The target is the 50S ribosomal protein L29 from Desulforamulus.

Target sequence: MSLTSEELREAMFRTRLEVFELMYQLRITTDPLERKSIKIRIKTLQRLHYWQIRQLQHLEEQECPLNK

Starting antibody Fv, numbered sequentially along each chain: VH: QVQLKESGPGLVAPSQSLSITCTVSGFPLKYYFLHWVRQPPGKGLEWLGVIISPERTYYNSALMSRVSISKDNSKSQVFLKMKSLQTDDTAMYYCARDDLMTYNFRFTFEYWGQGTSVTVSS VL: QAVVTQESALTTSPGETVTLTCRSSTGAITTDDYANWVQEKPDHLFTGLIGGTSDRLPGVPARFSGSLIGDKAALTITGAQTEDEAIYFCALSSYPNAVFGGGTKLTVL

The two are predicted to dock like this:
Amino acid sequence: MSLTSEELREAMFRTRLEVFELMYQLRITTDPLERKSIKIRIKTLQRLHYWQIRQLQHLEEQECPLNK
Amino acid sequence: QVQLKESGPGLVAPSQSLSITCTVSGFPLKYYFLHWVRQPPGKGLEWLGVIISPERTYYNSALMSRVSISKDNSKSQVFLKMKSLQTDDTAMYYCARDDLMTYNFRFTFEYWGQGTSVTVSS
Amino acid sequence: QAVVTQESALTTSPGETVTLTCRSSTGAITTDDYANWVQEKPDHLFTGLIGGTSDRLPGVPARFSGSLIGDKAALTITGAQTEDEAIYFCALSSYPNAVFGGGTKLTVL
């Protein structure tokens, strides 16, 4: 089952929001193991975000056909 | 189409508070970060802060004791409040939206309102 | 607190390539820093051009590109148009804050 454009925008916002919060936590976190865990999560969300951008671009092309 | 429009008081007396409303249309406010930026006459831009969710804001550290940003997603409005205004707070005040389509998680300042003029004078 | 420095003014001609630069007082701008470019046209008409140092925002003409050149961020206009006459601001995002430069007035003669 594929996402609608609105569902995808909501997911992208949540991803972006989580990364912003993790970046803030990383700035104030000193424990090396916790810092490593935060960095791994950020990279995972970064890969998800790249995928979400490509999916949204695809959906928007379908919503605006060349004939119009 | 994406539109942002600021509405504020125009003239404010020194030591009083400022309230400006940014009303947006053409996009669902709840999915976007919104900034406030000001430009004093003949000067450059000064970032005031950003709201990323109803519970999370970040402010210019030089001003954070005087600045509060909030939003009402159901009304498509973002609010700027500043207290203890002085004459050097005279500026054009702008709201600006970030883009979801960037490959980074930093600010983009994609779309701006036309701004609202605020003059602090007796 | 960082100070962001830009050329105060530059002049170019239609069809020429021009590069605007942006420097931070705190050191080299790297991939850990994110530079944004914003265009101001007359009557306070602001539009974002570049985010994340090199990502052209939707609807921005292809002649605009962002990059790092040495220790500075750069905005390059390849084949300048007369409508590109504007003031260009660099913004550096030093999380969670943003700092704007003083702006570069570009004249296209």
């Amino acid at each position: 089952m594929s996402l609608t454009s609105e569902e995808l925008r909501e997911a992208m916002f949540r991803t972006r929001l989580e990364v912003f919060e993790l970046m803030y936590q990383l700035r104030i976190t000193t424990d090396p193991l916790e810092r490593k865990s935060i960095k791994i999560r950020i990279k995972t969300l970064q890969r998800l975000h790249y995928w979400q951008i490509r999916q949204l671009q695809h959906l928007e092309e379908q919503e605006c056909p060349l004939n119009k | 189409q994406v539109q942002l429009k600021e509405s504020g008081p125009g003239l404010v007396a020194p030591s009083q508070s400022l309230s400006i409303t940014c009303t947006v249309s053409g996009f669902p406010l709840k999915y976007y970060f919104l900034h406030w930026v000001r430009q004093p006459p003949g000067k450059g831009l000064e970032w005031l802060g950003v709201i990323i969710s109803p519970e999370r804001t970040y402010y210019n550290s030089a001003l954070m004791s005087r600045v509060s940003i909030s939003k009402d997603n159901s009304k498509s409005q973002v609010f700027l409040k500043m207290k203890s205004l002085q004459t050097d707070d005279t500026a054009m005040y702008y709201c600006a939206r970030d883009d979801l389509m960037t490959y980074n998680f930093r600010f983009t300042f994609e779309y701006w309102g036309q701004g609202t003029s605020v003059t602090v004078s007796s | 607190q960082a100070v962001v420095t830009q050329e105060s003014a530059l002049t170019t001609s239609p069809g020429e390539t021009v590069t605007l630069t942006c420097r931070s007082s705190t050191g080299a701008i790297t991939t850990d820093d994110y530079a944004n470019w914003v265009q101001e046209k007359p009557d306070h008409l602001f539009t974002g051009l570049i985010g994340g140092t090199s990502d052209r925002l939707p609807g921005v003409p292809a002649r605009f590109s962002g990059s790092l050149i040495g220790d500075k961020a750069a905005l390059t206009i390849t084949g300048a148009q007369t409508e590109d006459e504007a003031i260009y601001f660099c913004a550096l995002s030093s999380y969670p804050n943003a700092v704007f430069g003083g702006g570069t007035k570009l004249t296209v003669l």

Every structure and binding change described here was computed, and none was observed in an experiment.

We began with heavy-chain Y103K, at a CDR-H3 tyrosine that rested against target Y50 and I53. The predicted affinity exceeded that of the starting design, so this mutant became our baseline. The lysine kept Y50 and let go of I53. A ring was apparently unnecessary here, though the contacts did not explain the gain.

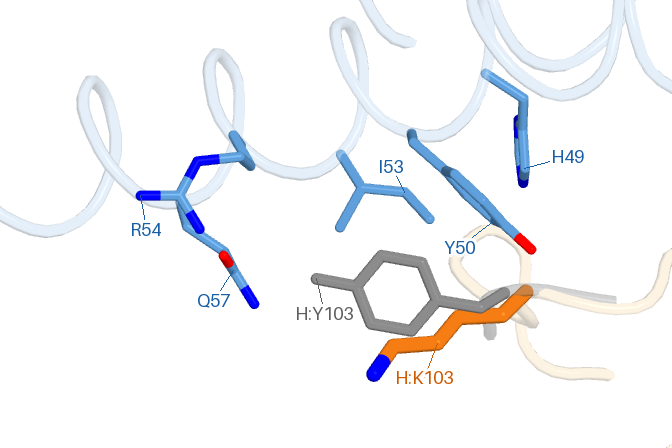
Heavy-chain Y103K near target Y50 and I53, with the old side chain gray, the new one orange and the target's residues blue. Throughout, dashed lines are the polar contacts of just the one model drawn; the description keeps to bonds found in a majority of the models.

Next came heavy-chain M101R with light-chain Y95F. The methionine lay against target I53, L56 and Q57, while the CDR-L3 tyrosine touched F20 and made a backbone hydrogen bond to R27. The computed effect was favorable, and we kept both. The arginine formed a salt bridge with target E60, despite sitting near the like-charged R9, and the phenylalanine spread across F20, M23, Y24 and R27. Either charge pairing or broader nonpolar packing could have helped.

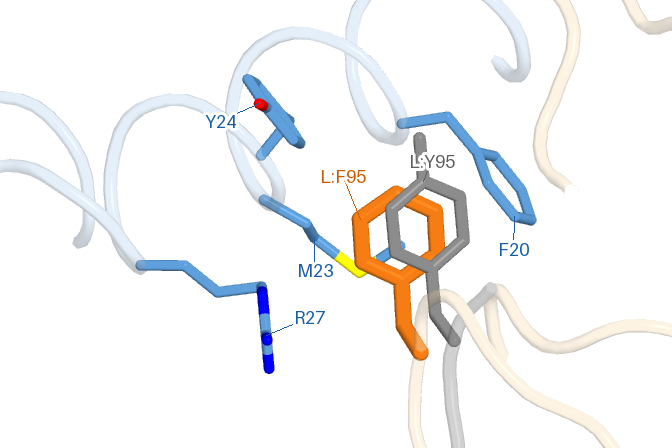
Light-chain Y95F beside target F20, M23, Y24 and R27.

We then compared heavy-chain N104G plus F107E with that baseline. The asparagine had no lasting target contact, and the phenylalanine leaned on target F20. Predicted binding was judged far worse. The glycine only grazed M23, and the glutamate found no partner. Losing an aromatic contact was a plausible cost, but glycine may also have loosened the loop.

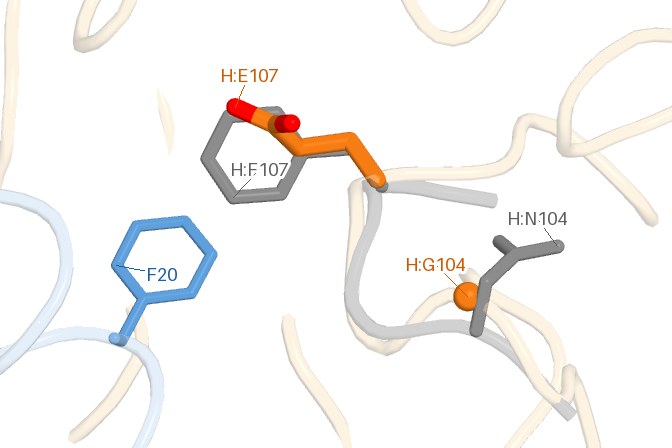
Heavy-chain F107E and N104G, with target F20.

Heavy-chain D99E lengthened a CDR-H3 residue that just brushed target R16. With this mutation, the antibody was expected to bind less strongly. The glutamate still only brushed R16, and light-chain P96 lost its hold on target R27. Extra reach evidently bought no salt bridge.

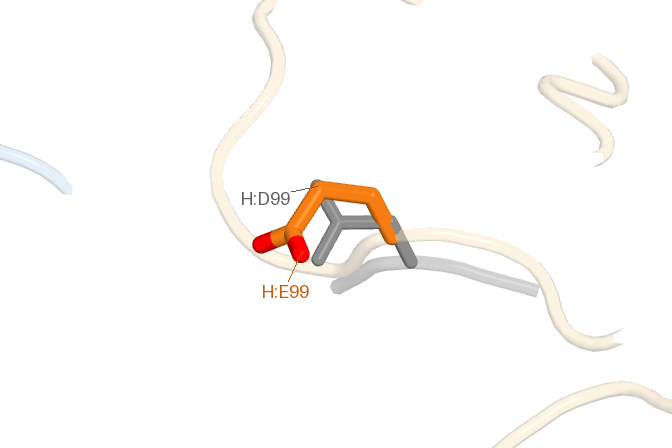
Heavy-chain D99E, with no target residue close enough to be drawn.

Now to heavy-chain R106M, where the arginine lightly touched target R16, F20 and M23. Modelled binding worsened. Yet the methionine settled against F20 and M23 and made a backbone hydrogen bond to R16. Heavy-chain L100 did lose target M12, but the lesson was that added contacts need not mean a better design.

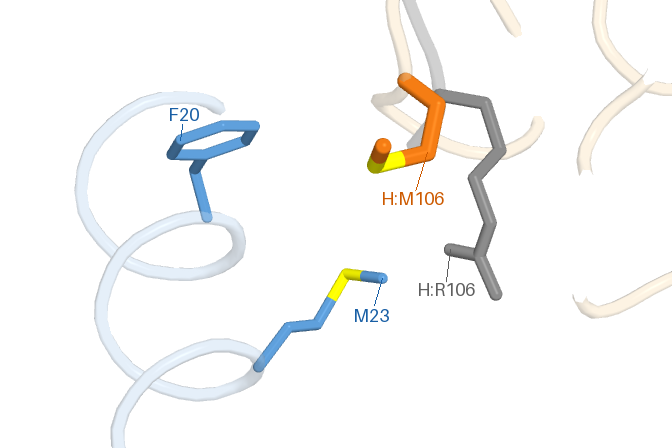
Heavy-chain R106M beside target F20 and M23.

The next mutant combined heavy-chain R56P with light-chain P96K. The CDR-H2 arginine skimmed target E21 and Y24, and the proline sat against R27. Its predicted affinity trailed the baseline's. Neither replacement held a steady contact, and heavy-chain I52 and S53 both left target L17. Lysine may have been unwelcome near R27, although a proline could equally have disturbed CDR-H2.

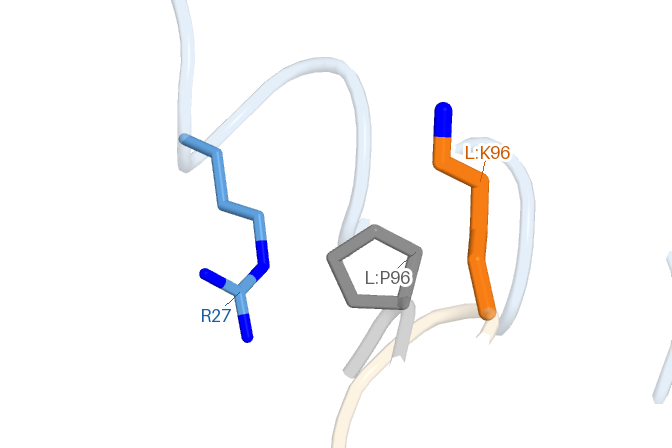
Light-chain P96K with target R27.

Heavy-chain I52W and K103V replaced residues that touched target L17 and Y50, respectively. The computed effect on binding was strongly unfavorable. The tryptophan reached L17, F20 and E21, and the valine kept Y50, but heavy-chain S53 lost L17. Perhaps the large ring crowded its neighbors, or the branched valine suited its loop poorly.

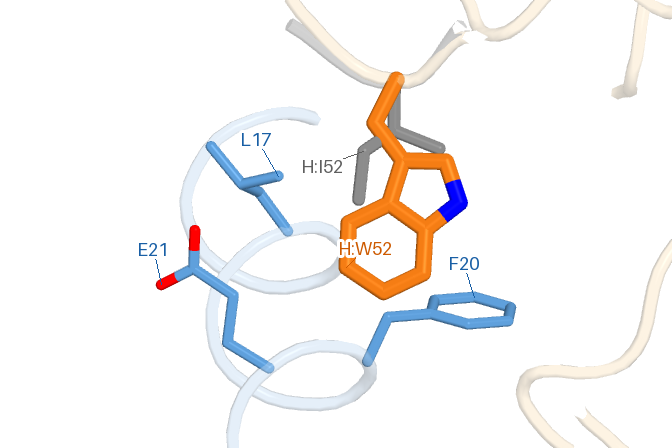
Heavy-chain I52W beside target L17, F20 and E21.

We next set heavy-chain Y31H plus D99P against the baseline. The CDR-H1 tyrosine hydrogen-bonded to target E6 and E10 and lay on F13, while the aspartate hardly met R16. Predicted binding was judged better, and this pair became the baseline. The histidine lay along R9, E10 and F13, keeping the bond to E10. The proline and heavy-chain N104 both gained backbone hydrogen bonds to target R16. Proline may have steadied CDR-H3 in a useful shape, but we could not divide the credit.

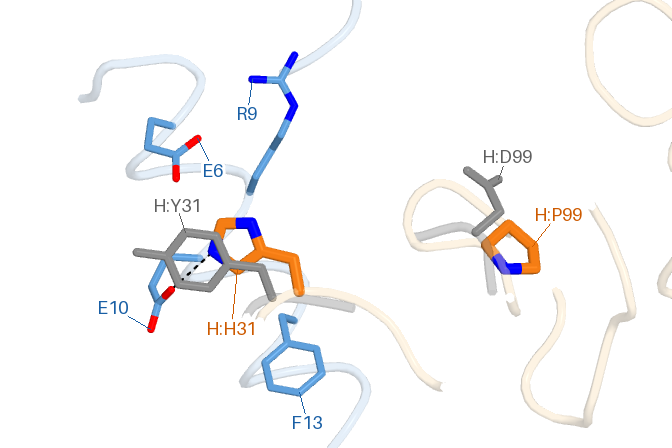
Heavy-chain Y31H and D99P, with target E6, R9, E10 and F13.

Light-chain P96K then came alone, again removing the proline that rested on target R27. This antibody was expected to bind far less strongly. The lysine turned to Y24, which heavy-chain Y58 no longer touched. So this mutation was costly by itself, probably through the loss of proline's shape and packing, with charge repulsion perhaps adding to it.

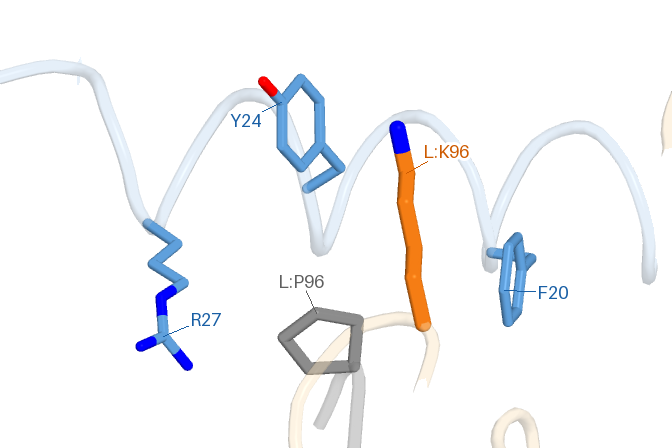
Light-chain P96K with target F20, Y24 and R27.

Consider heavy-chain Y32K, at a CDR-H1 tyrosine that only grazed target F13. Here modelled binding declined. The lysine grazed F13 too, but the backbone bond from heavy-chain N104 to target R16 disappeared. The ring may have been supporting the neighboring loop.

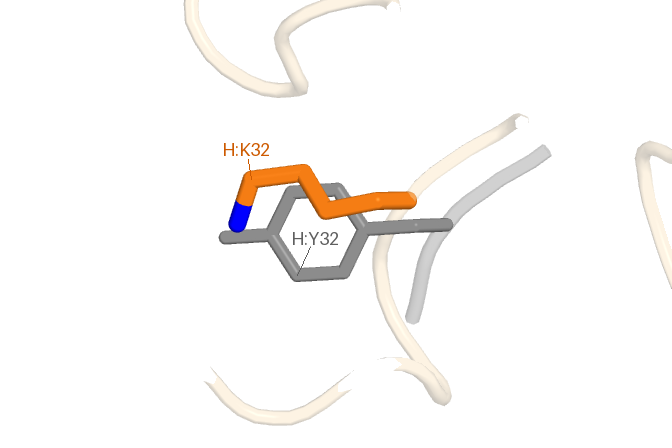
Heavy-chain Y32K, with no target residue near enough to be shown.

Heavy-chain H31V came with R106I. The histidine touched target R9, E10 and F13, and the arginine now made a backbone bond to R16. The predicted affinity fell far below the baseline's. The valine lost R9 and the hydrogen bond to E10, which its nonpolar side chain could not supply. The isoleucine met M23 but gave up the R16 bond, as did heavy-chain N104. Those lost polar links were a likely cost.

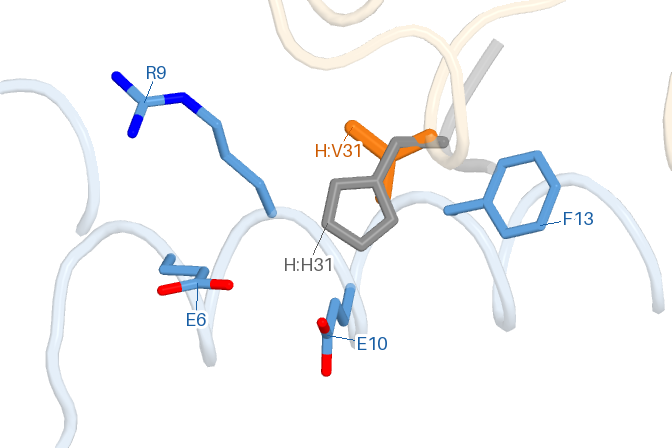
Heavy-chain H31V beside target E6, R9, E10 and F13.

Then we had heavy-chain F105H with light-chain P96S. The phenylalanine nestled among target R16, V19, F20, Q46, H49 and Y50, and the proline met R27. The computed effect was strongly unfavorable. The histidine gained a backbone bond to R16 but lost F20, Q46 and Y50, while the serine scarcely reached R27. Smaller, more polar residues probably filled both sites poorly.

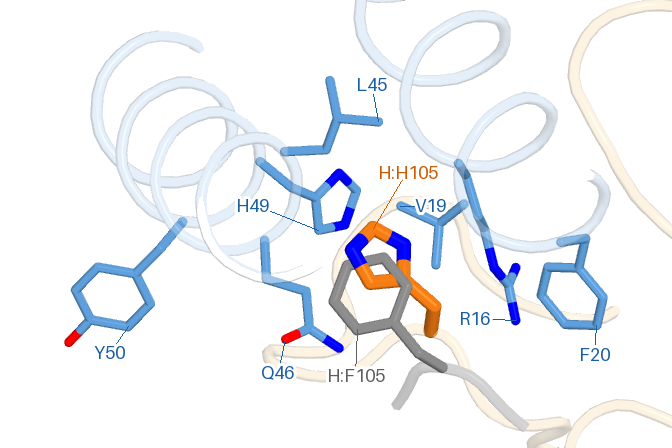
Heavy-chain F105H among target R16, V19, F20, Q46, H49 and Y50.

Heavy-chain F105L changed that same phenylalanine, in the same pocket, on its own. Against the baseline, its predicted binding was judged worse. The leucine kept target R16, V19, Q46 and H49 but missed F20 and Y50. Being hydrophobic was apparently not enough, since leucine, like histidine, failed to reach those aromatic walls.

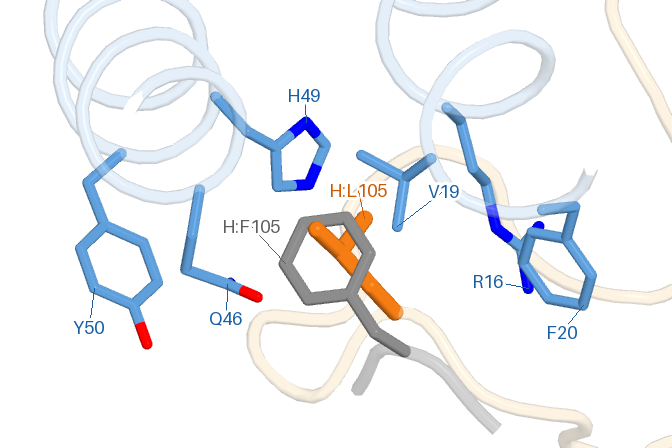
Heavy-chain F105L among target R16, V19, F20, Q46, H49 and Y50.

Heavy-chain K30R was paired with light-chain F95N. The lysine skimmed target E6, E10 and F13, while the phenylalanine covered F20, M23, Y24 and R27. This mutant was expected to bind more weakly. The arginine gained a salt bridge to E6, and the asparagine made hydrogen bonds involving F20 and R27, but it stopped packing against M23 and R27. The polar gains seemingly could not repay the loss of the ring.

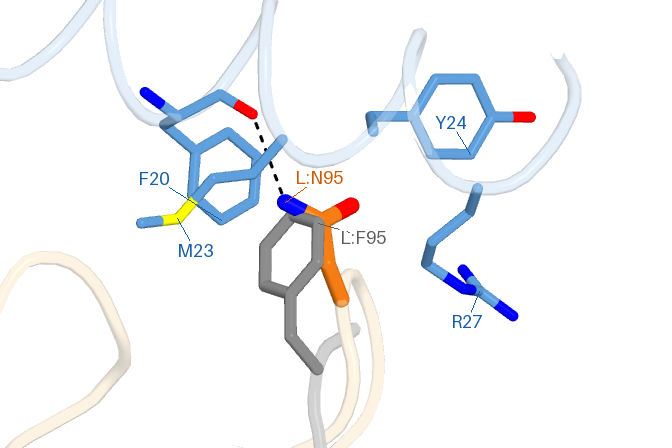
Light-chain F95N beside target F20, M23, Y24 and R27.

That brought us to heavy-chain L100W with light-chain P96E. The leucine touched target R9, M12 and F13, with a backbone bond to H49, and the proline lay on R27. Modelled binding worsened. The tryptophan traded F13 for L56, and heavy-chain H31 lost its bond to target E10. The glutamate did form a salt bridge with R27. Tryptophan's bulk may have been disruptive, or proline's shape may have mattered more than a matching charge.

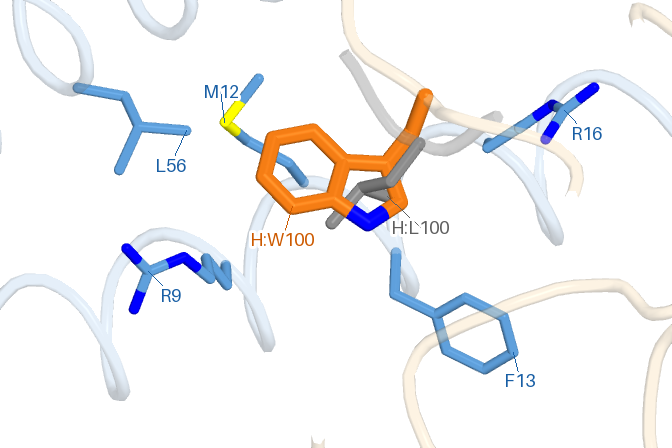
Heavy-chain L100W among target R9, M12, F13, R16 and L56.

Heavy-chain H31Y and R106M revisited the histidine that bonded to target E10 and the arginine that bonded to R16. The predicted affinity trailed that of the baseline. The tyrosine added contact with E6 but lost the E10 bond, and the methionine again lay on F20 and M23. Heavy-chain L100 and N104 lost their backbone bonds to the target. Since R106M had already fared worse alone, we could not pin this on the tyrosine.

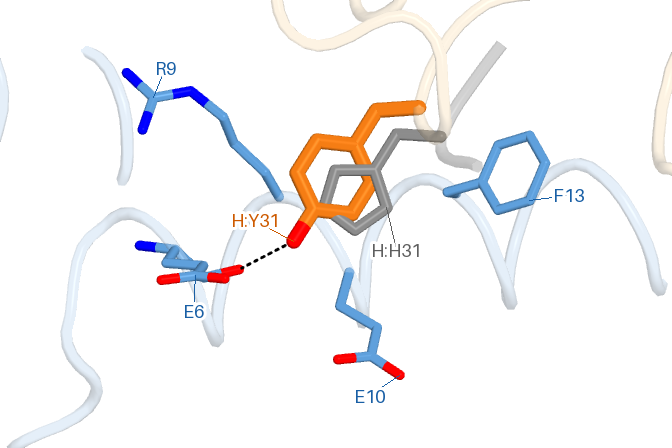
Heavy-chain H31Y beside target E6, R9, E10 and F13.

The best design therefore carried heavy-chain Y31H, D99P, M101R and Y103K, with light-chain Y95F. It was predicted to bind far better than the start, with a confidently modelled interface.

Final sequence: VH: QVQLKESGPGLVAPSQSLSITCTVSGFPLKHYFLHWVRQPPGKGLEWLGVIISPERTYYNSALMSRVSISKDNSKSQVFLKMKSLQTDDTAMYYCARDPLRTKNFRFTFEYWGQGTSVTVSS VL: QAVVTQESALTTSPGETVTLTCRSSTGAITTDDYANWVQEKPDHLFTGLIGGTSDRLPGVPARFSGSLIGDKAALTITGAQTEDEAIYFCALSSFPNAVFGGGTKLTVL

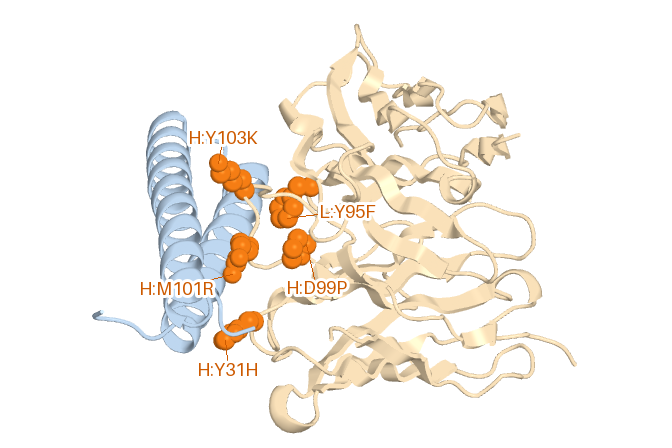
The whole final complex, with the target pale blue, the antibody pale orange and the side chains that differ from the start as orange spheres.

So what did this helical target want? The predictions favored aromatic cover around its F20, from heavy-chain F33, F105 and F107 and light-chain F95, with the clearest evidence for phenylalanine at heavy-chain 105. They favored a CDR-H3 that gripped target R16, through a salt bridge from heavy-chain D98 and backbone bonds from P99, N104 and R106, while its L100 and T102 held target H49. Toward the edges, the preferred design placed heavy-chain histidine 31 by target E10, arginine 101 by E60 and lysine 103 on Y50, and light-chain proline 96 against R27.

The predictions argued against replacing that light-chain proline, shrinking the central rings or making heavy-chain 106 hydrophobic. Mutants with tryptophan at heavy-chain 52 or 100 also fell behind, though each carried another mutation. Even lightly touching residues such as heavy-chain Y32 were worth keeping, and a new salt bridge or extra contact was no guarantee of better predicted binding.